# Fitting a minibinder to a lysozyme inhibitor domain

How can a small helical protein cover a surface where greasy side chains lie among arginines and exposed backbone? Burying hydrocarbon is generally favorable, but polar groups that lose their water need new partners. That is the problem posed to this 74-residue minibinder by its target, the C-type lysozyme inhibitor domain-containing protein of Pararobbsia silviterrae.

Target sequence: MRLAATDASAEPSAVVPVPVADVPVAPPPGGKRVSLTFPQLKVVSRSVVTYQCEGGRELGVAYLNTDNQQSFAIIRLDGRHLVFVNVLSGSGARYAADKYIWWTKGNDGNLYDLTQGENGPAVAKDCKAITR

Starting binder: DIIKLSPEQVEYYLSMIERLNRKLDERPSIEEDDETFFSYLIALAMIKQRVRRGKLSKDDIEMLEAIEEELENQ

All structures and outcomes here are computed predictions, untested by experiment. Each mutant edits the parent sequence, meaning the best binder so far.

## Helix 2 and the hydrophobic strands

Binder Ser39 hydrogen-bonds to the backbone of target Leu36, binder Leu41 rests against target Ile74 and His81, and binder Ile42 meets target Phe72. Hypothetically, would p.Ser39Gly, p.Leu41Met and p.Ile42Gln make binding worse or better?

Result: Far worse, by prediction. No reliable binding arrangement emerges. Glycine may loosen the helix while glutamine brings a polar group onto a greasy surface.

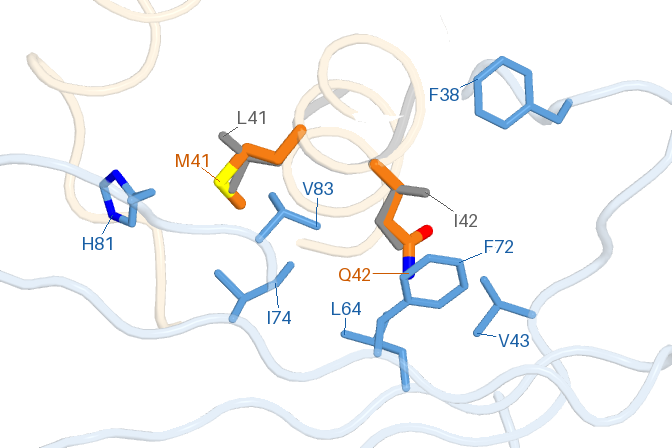
The p.Ile42Gln and p.Leu41Met edits on the parent's pose near target Phe72, Ile74 and His81, with old side chains gray, new ones orange and target residues blue. Only one of the repeated predictions is pictured each time, with dashes for its possible hydrogen bonds; the text follows the consensus of the predictions, so the two can differ.

Binder Phe37 leans on target His81, and binder Ser39 bonds to the target backbone. How do p.Phe37Met and p.Ser39Ile alter the interaction?

Result: The predicted interaction is enhanced, and this becomes the parent sequence. Met37 only grazes target His81, but Ile39 meets target Val43. The binder shifts, bringing its Met46 to target Leu41 and its Arg50 to target Gln40. Added hydrophobic contact plausibly outweighs losses that include a salt bridge to target Asp98.

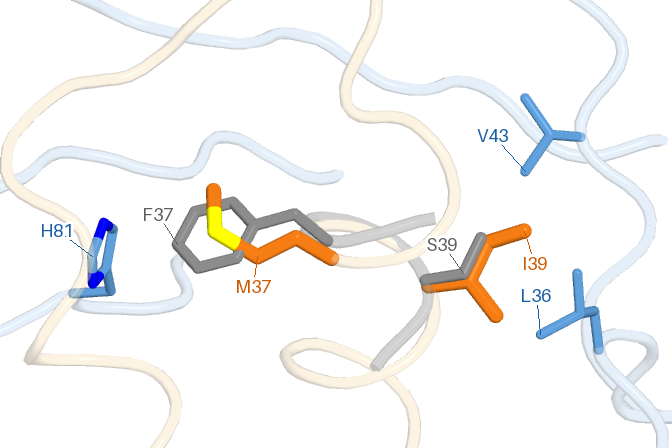
The p.Ser39Ile and p.Phe37Met edits with target Leu36, Val43 and His81.

Binder Ile42 now nestles among target Leu41, Leu64, Phe72 and Ile74, while binder Asp59 in helix 3 skims target Pro39 and Gln40. Does the mutant with p.Ile42Met and p.Asp59Tyr gain or lose affinity?

Result: It loses much of its predicted affinity. Met42 gives up target Ile74, Tyr59 bonds to the backbone of target Thr37, and binder Arg50 releases target Gln40. Branched isoleucine may fit this patch better than flexible methionine, although tyrosine could share the blame.

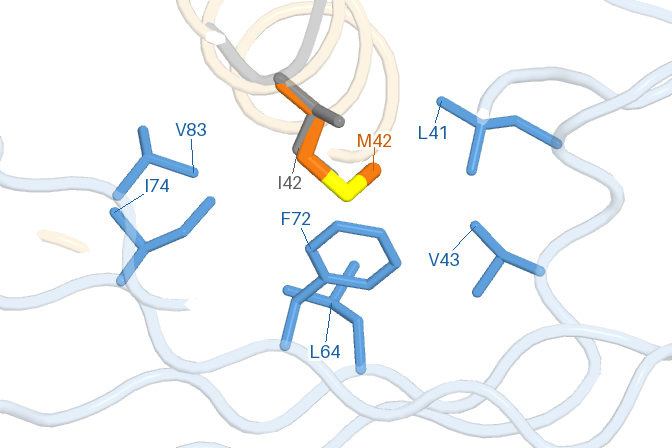
The p.Ile42Met edit among target Leu41, Leu64, Phe72 and Ile74.

Binder Phe38 covers target Arg46, Val48, Ala62, Leu64 and Ile74, and binder Ile39 touches target Val43. What is the binding consequence of p.Phe38Lys and p.Ile39Lys?

Result: Greatly reduced binding is predicted. Lys38 retains only target Ala62 and Ile74, and Lys39 moves to target Phe38. Placing charges against hydrophobic residues, near a target arginine, is probably costly.

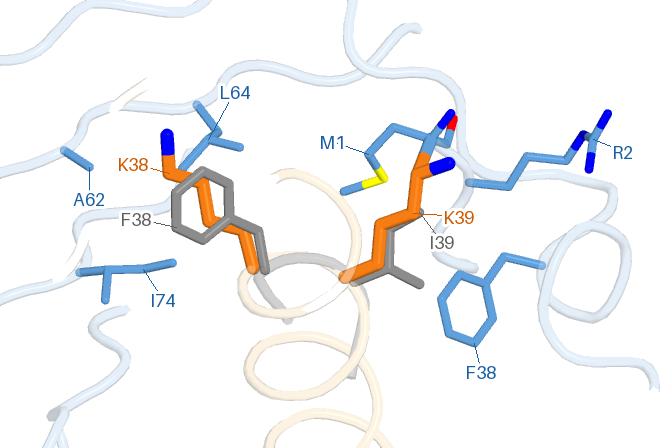
The p.Phe38Lys and p.Ile39Lys edits with target Phe38, Ala62, Leu64 and Ile74.

## The binder loop and its flanks

Binder Tyr13 in helix 1 has no lasting target contact, while loop residue Glu32 touches target Val48 and makes a backbone hydrogen bond to target Arg46. Are p.Tyr13Phe and p.Glu32Phe a gain or a loss, in your view?

Result: Seemingly a loss in modelled binding. Neither phenylalanine engages the target, and binder Arg27 and Pro28 lose their backbone bonds to target Arg76. A ring at position 32 may disturb the loop's shape.

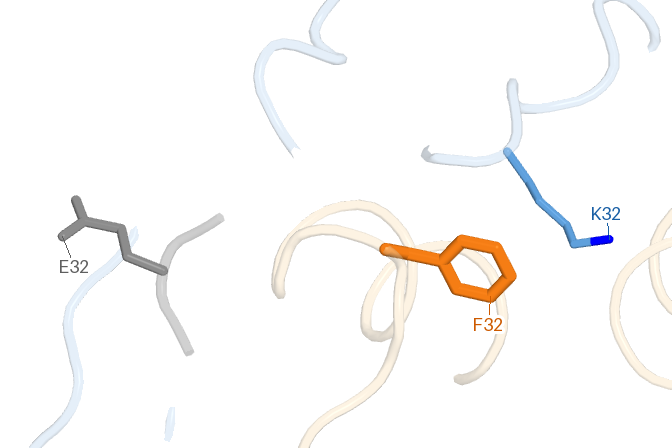
The p.Glu32Phe edit near target Lys32.

Binder Gln9 in helix 1 lies off the interface, while Glu35 in helix 2 forms a salt bridge with target Arg46. Would p.Gln9His and p.Glu35Asn make binding worse or better?

Result: Worse, as computed. His9 stays unengaged, Asn35 hydrogen-bonds to target Arg46, and binder Ile30 loses part of its contact. A shorter, neutral side chain probably holds the arginine less well.

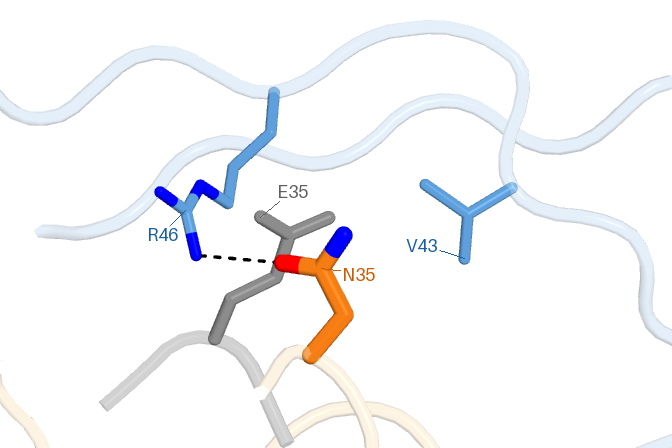
The p.Glu35Asn edit beside target Val43 and Arg46.

Binder Gln9 has no steady partner, and Ser29 in the binder loop only brushes target Arg76. How do p.Gln9Phe and p.Ser29Glu alter the interaction?

Result: The predicted interaction is essentially unaltered, and the parent sequence stays. Binder Met46 slips off target Leu41, but neither new residue gains a contact, suggesting that both positions are peripheral.

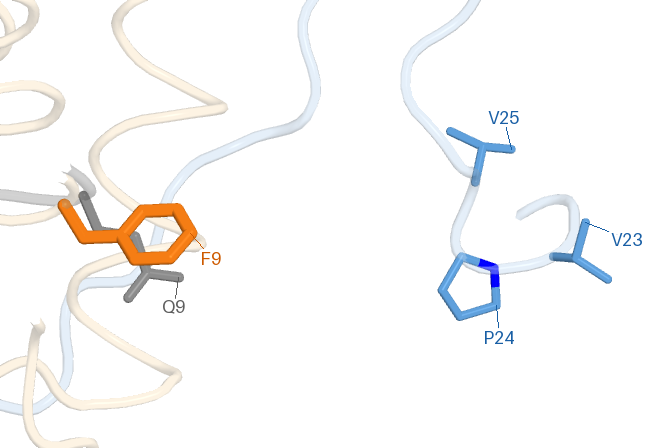
The p.Gln9Phe edit with target Val23, Pro24 and Val25.

Binder Asp25 in helix 1 hydrogen-bonds with target Arg76 and His81 and lies against target Arg80. Binder Arg50 bonds to target Gln40, and binder Met63 touches target Phe38. Does combining p.Asp25Ser, p.Arg50Met and p.Met63Ala gain or lose affinity?

Result: It loses predicted affinity. Ser25 and Met50 make only glancing contacts, while Ala63 still reaches target Phe38. Binder Asn21 picks up bonds to target His81, apparently too little to replace the lost polar network.

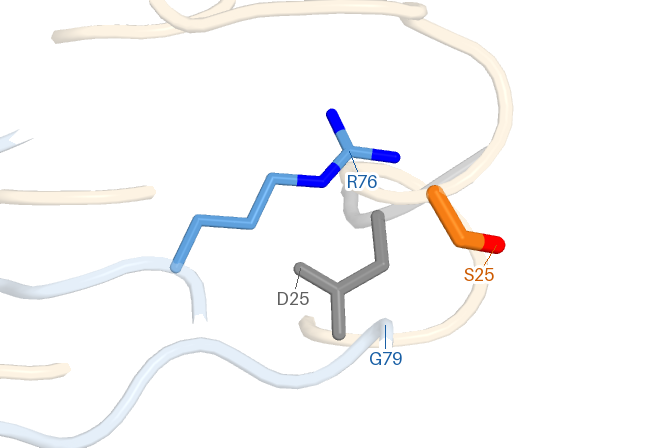
The p.Asp25Ser edit near target Arg76 and Gly79.

In the binder loop, Ser29 brushes target Arg76, and Ile30 sits among target Val48, Ala62, Ile74, Ile75, Arg76 and His81. What do p.Ser29Asp and p.Ile30Val mean for binding?

Result: Reduced binding is expected. Neither new residue holds a contact, and neighboring backbone bonds to target Arg76 disappear. Valine, only a carbon smaller, may be too short to anchor the loop, though aspartate's effect cannot be separated.

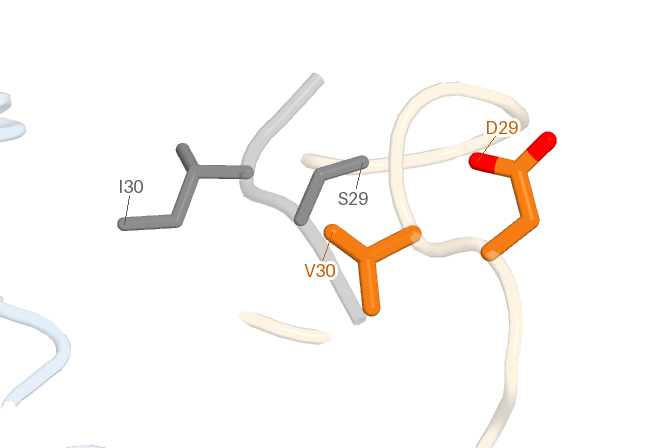
The p.Ile30Val and p.Ser29Asp edits, with no target residue near enough to draw.

## The outer helices and the rim

Binder Asn21 in helix 1 has no stable contact, and Met63 in helix 3 touches target Phe38. Would you call p.Asn21Gln with p.Met63Tyr a gain or a loss?

Result: Seemingly a gain in predicted binding, and both edits enter the parent sequence. Gln21 hydrogen-bonds to the backbone of target His81, Tyr63 spreads over target Leu36, Thr37 and Phe38, and binder Glu18 gains a salt bridge to target Arg80. The longer amide and the broad ring may both help.

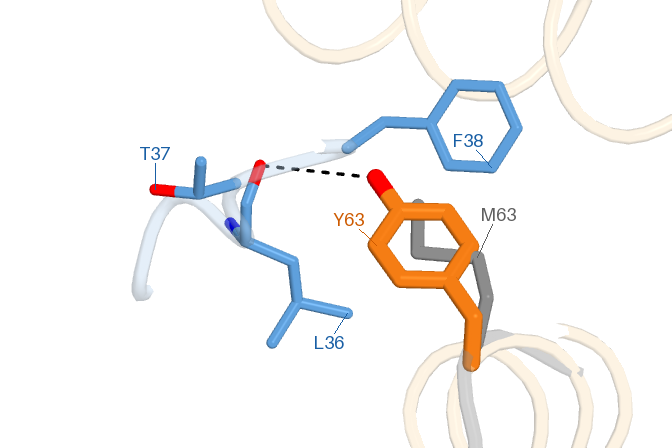
The p.Met63Tyr edit against target Leu36, Thr37 and Phe38.

Binder Gln21 now bonds to target His81, while Glu70 in helix 3 scarcely reaches target Val34. Would p.Gln21Thr and p.Glu70Val make binding worse or better?

Result: Worse, the prediction says. Val70 finds target Leu36, but Thr21 loses the backbone bond, and binder Glu18 loses its salt bridge. Like asparagine in the earlier parent sequence, threonine probably lacks the reach in this pose.

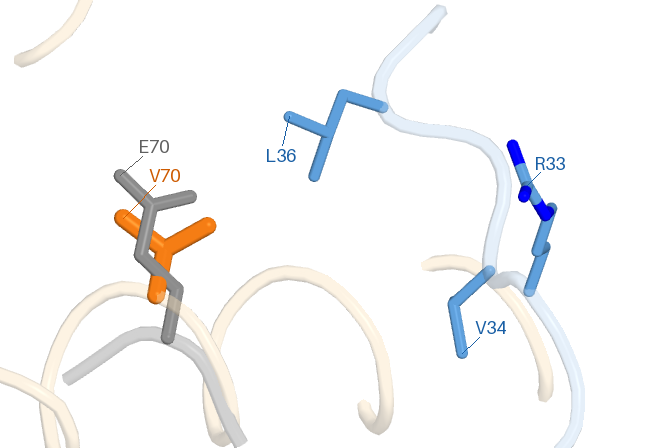
The p.Glu70Val edit with target Arg33, Val34 and Leu36.

Binder Glu35 pairs with target Arg46, and Asp60 in helix 3 hydrogen-bonds to target Gln40. How do p.Glu35Arg and p.Asp60Tyr alter the interaction?

Result: The modelled interaction is sharply diminished. Arg35 still touches target Arg46, but the salt bridges from binder positions 33 and 35 are gone. Tyr60 trades the hydrogen bond for contact with target Phe38. Repulsion between the arginines is a likely contributor.

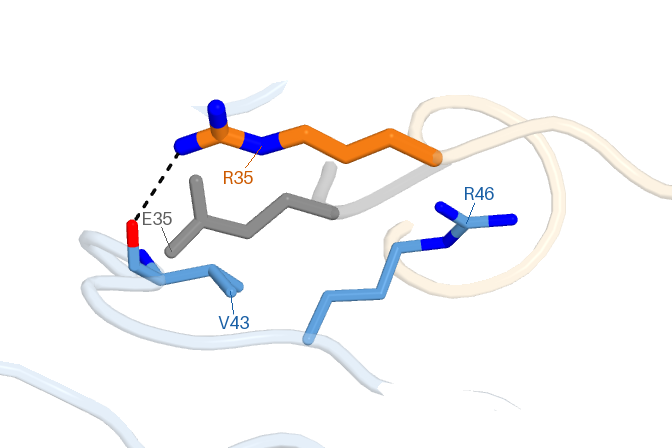
The p.Glu35Arg edit beside target Val43 and Arg46.

## Around target His81 and across the central face

Binder Met37 grazes target His81, binder Ile39 meets target Val43, and binder Tyr63 covers target Leu36 through Phe38. What follows for binding from p.Met37Phe, p.Ile39Ser and p.Tyr63Met, which restore the starting residues?

Result: Reduced binding is predicted. Phe37 regains target His81, but Ser39 hardly reaches target Val43, and Met63 keeps only target Phe38. Coverage from positions 39 and 63 seems to matter more than a ring at 37.

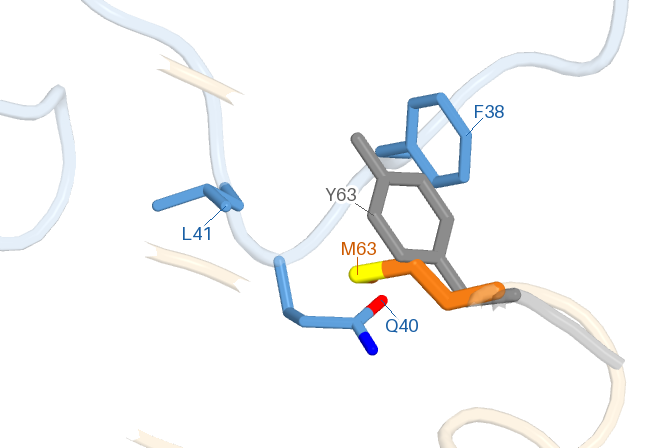
The p.Tyr63Met edit with target Phe38, Gln40 and Leu41.

Binder Asp25 bonds to target Arg76 and His81 and now forms a salt bridge with target Arg80. Binder Met37 skims target His81, and binder Ile39 touches target Val43. Are p.Asp25Gln, p.Met37His and p.Ile39Leu a gain or a loss?

Result: Seemingly a heavy loss in computed binding. Without a dependable pose, there are no new contacts to read. Removing aspartate's charge is a plausible cause, consistent with the serine mutant, but it is not isolated here.

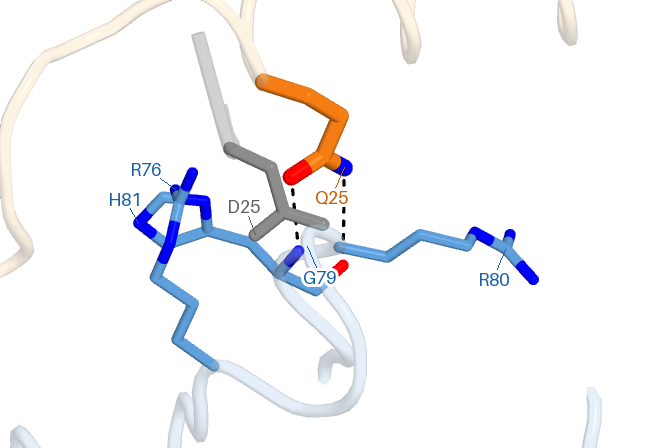
The p.Asp25Gln edit near target Arg76, Gly79, Arg80 and His81.

Binder Pro28 in the loop lightly touches target Arg76, Ala45 in helix 2 rests on target Val83, and binder Asp59 has no steady partner. Would p.Pro28Tyr, p.Ala45His and p.Asp59Glu make binding worse or better?

Result: Better, by prediction, and all three join the parent sequence. Tyr28 makes a backbone hydrogen bond to target His81, His45 keeps target Val83, and Glu59 stays free. Replacing proline may free the loop to bond, and histidine may cover valine more fully.

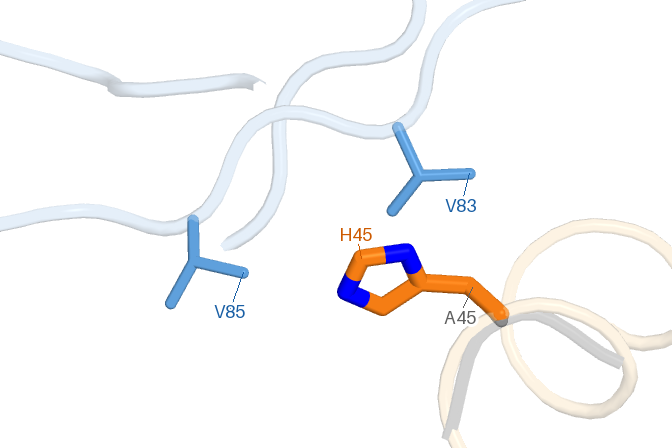
The p.Ala45His edit beside target Val83 and Val85.

Binder Ile30 contacts target Val48, Gly60, Val61, Ala62, Ile74 and His81, while binder Ile42 contacts target Leu41, Leu64, Phe72, Ile74 and Val83. How do p.Ile30Met and p.Ile42Lys alter the interaction?

Result: The predicted interaction is severely diminished, and no trustworthy complex forms. Lysine would probably bury a charge in the hydrophobic center, and methionine may seat the loop poorly.

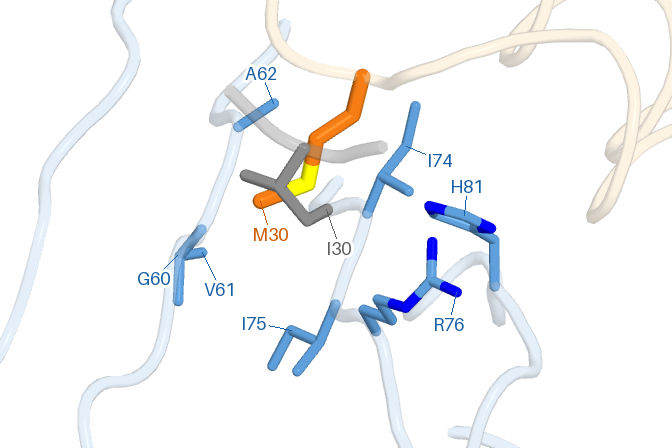
The p.Ile30Met edit among target Gly60, Val61, Ala62, Ile74 and His81.

Binder Arg50 bonds to target Gln40, while Glu62 and Glu69 in helix 3 lack lasting contacts. What do p.Arg50Gln, p.Glu62Leu and p.Glu69Asp do to the interaction?

Result: They leave the modelled interaction about the same and are not kept. Gln50 and Asp69 are unengaged, and Leu62 just brushes target Leu36. The bond from position 50 appears dispensable.

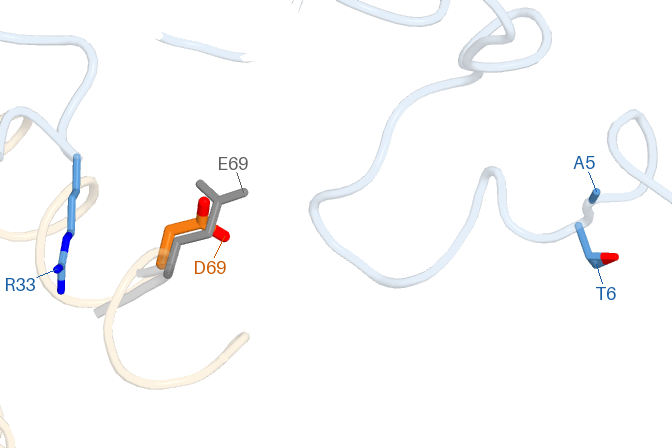
The p.Glu69Asp edit with target Ala5, Thr6 and Arg33.

## The whole interface

The best design carries p.Asn21Gln, p.Pro28Tyr, p.Phe37Met, p.Ser39Ile, p.Ala45His, p.Asp59Glu and p.Met63Tyr. It is predicted to bind far better than the start, with a confidently modelled interface.

Final binder: DIIKLSPEQVEYYLSMIERLQRKLDERYSIEEDDETMFIYLIALHMIKQRVRRGKLSKEDIEYLEAIEEELENQ

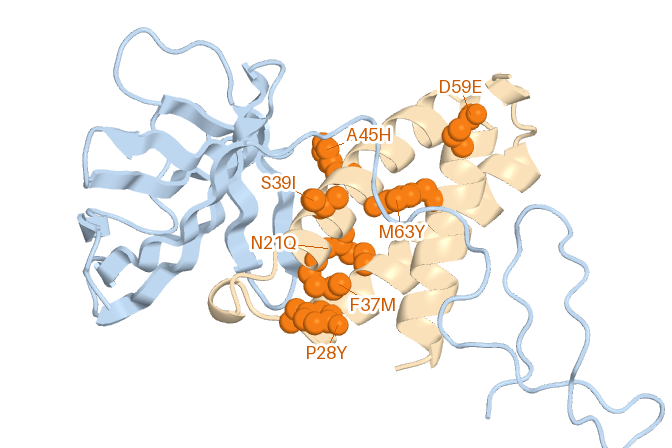
The final complex, with the target pale blue, the binder pale orange and side chains that differ from the start as orange spheres.

Because the edits come in groups, each position's role is an inference. The predictions favor a hydrophobic center, with binder Ile30, Phe38, Leu41 and Ile42 surrounding target Ile74. They favor extending it with isoleucine at binder position 39 against target Val43, and tyrosine at 63 across target Leu36 through Phe38. Histidine at binder position 45 is accommodated over target Val83.

Around that center, they favor acidic binder residues facing arginines: Asp33 and Glu35 for target Arg46, and Glu18 and Asp25 for target Arg80. Binder Gln21, Asp25 and Tyr28 supply hydrogen bonds to target His81. The predictions argue against putting lysine or polar groups in the center, reshaping the isoleucines at binder positions 30 and 42, shortening Gln21, and removing the negative charge at 25 or 35.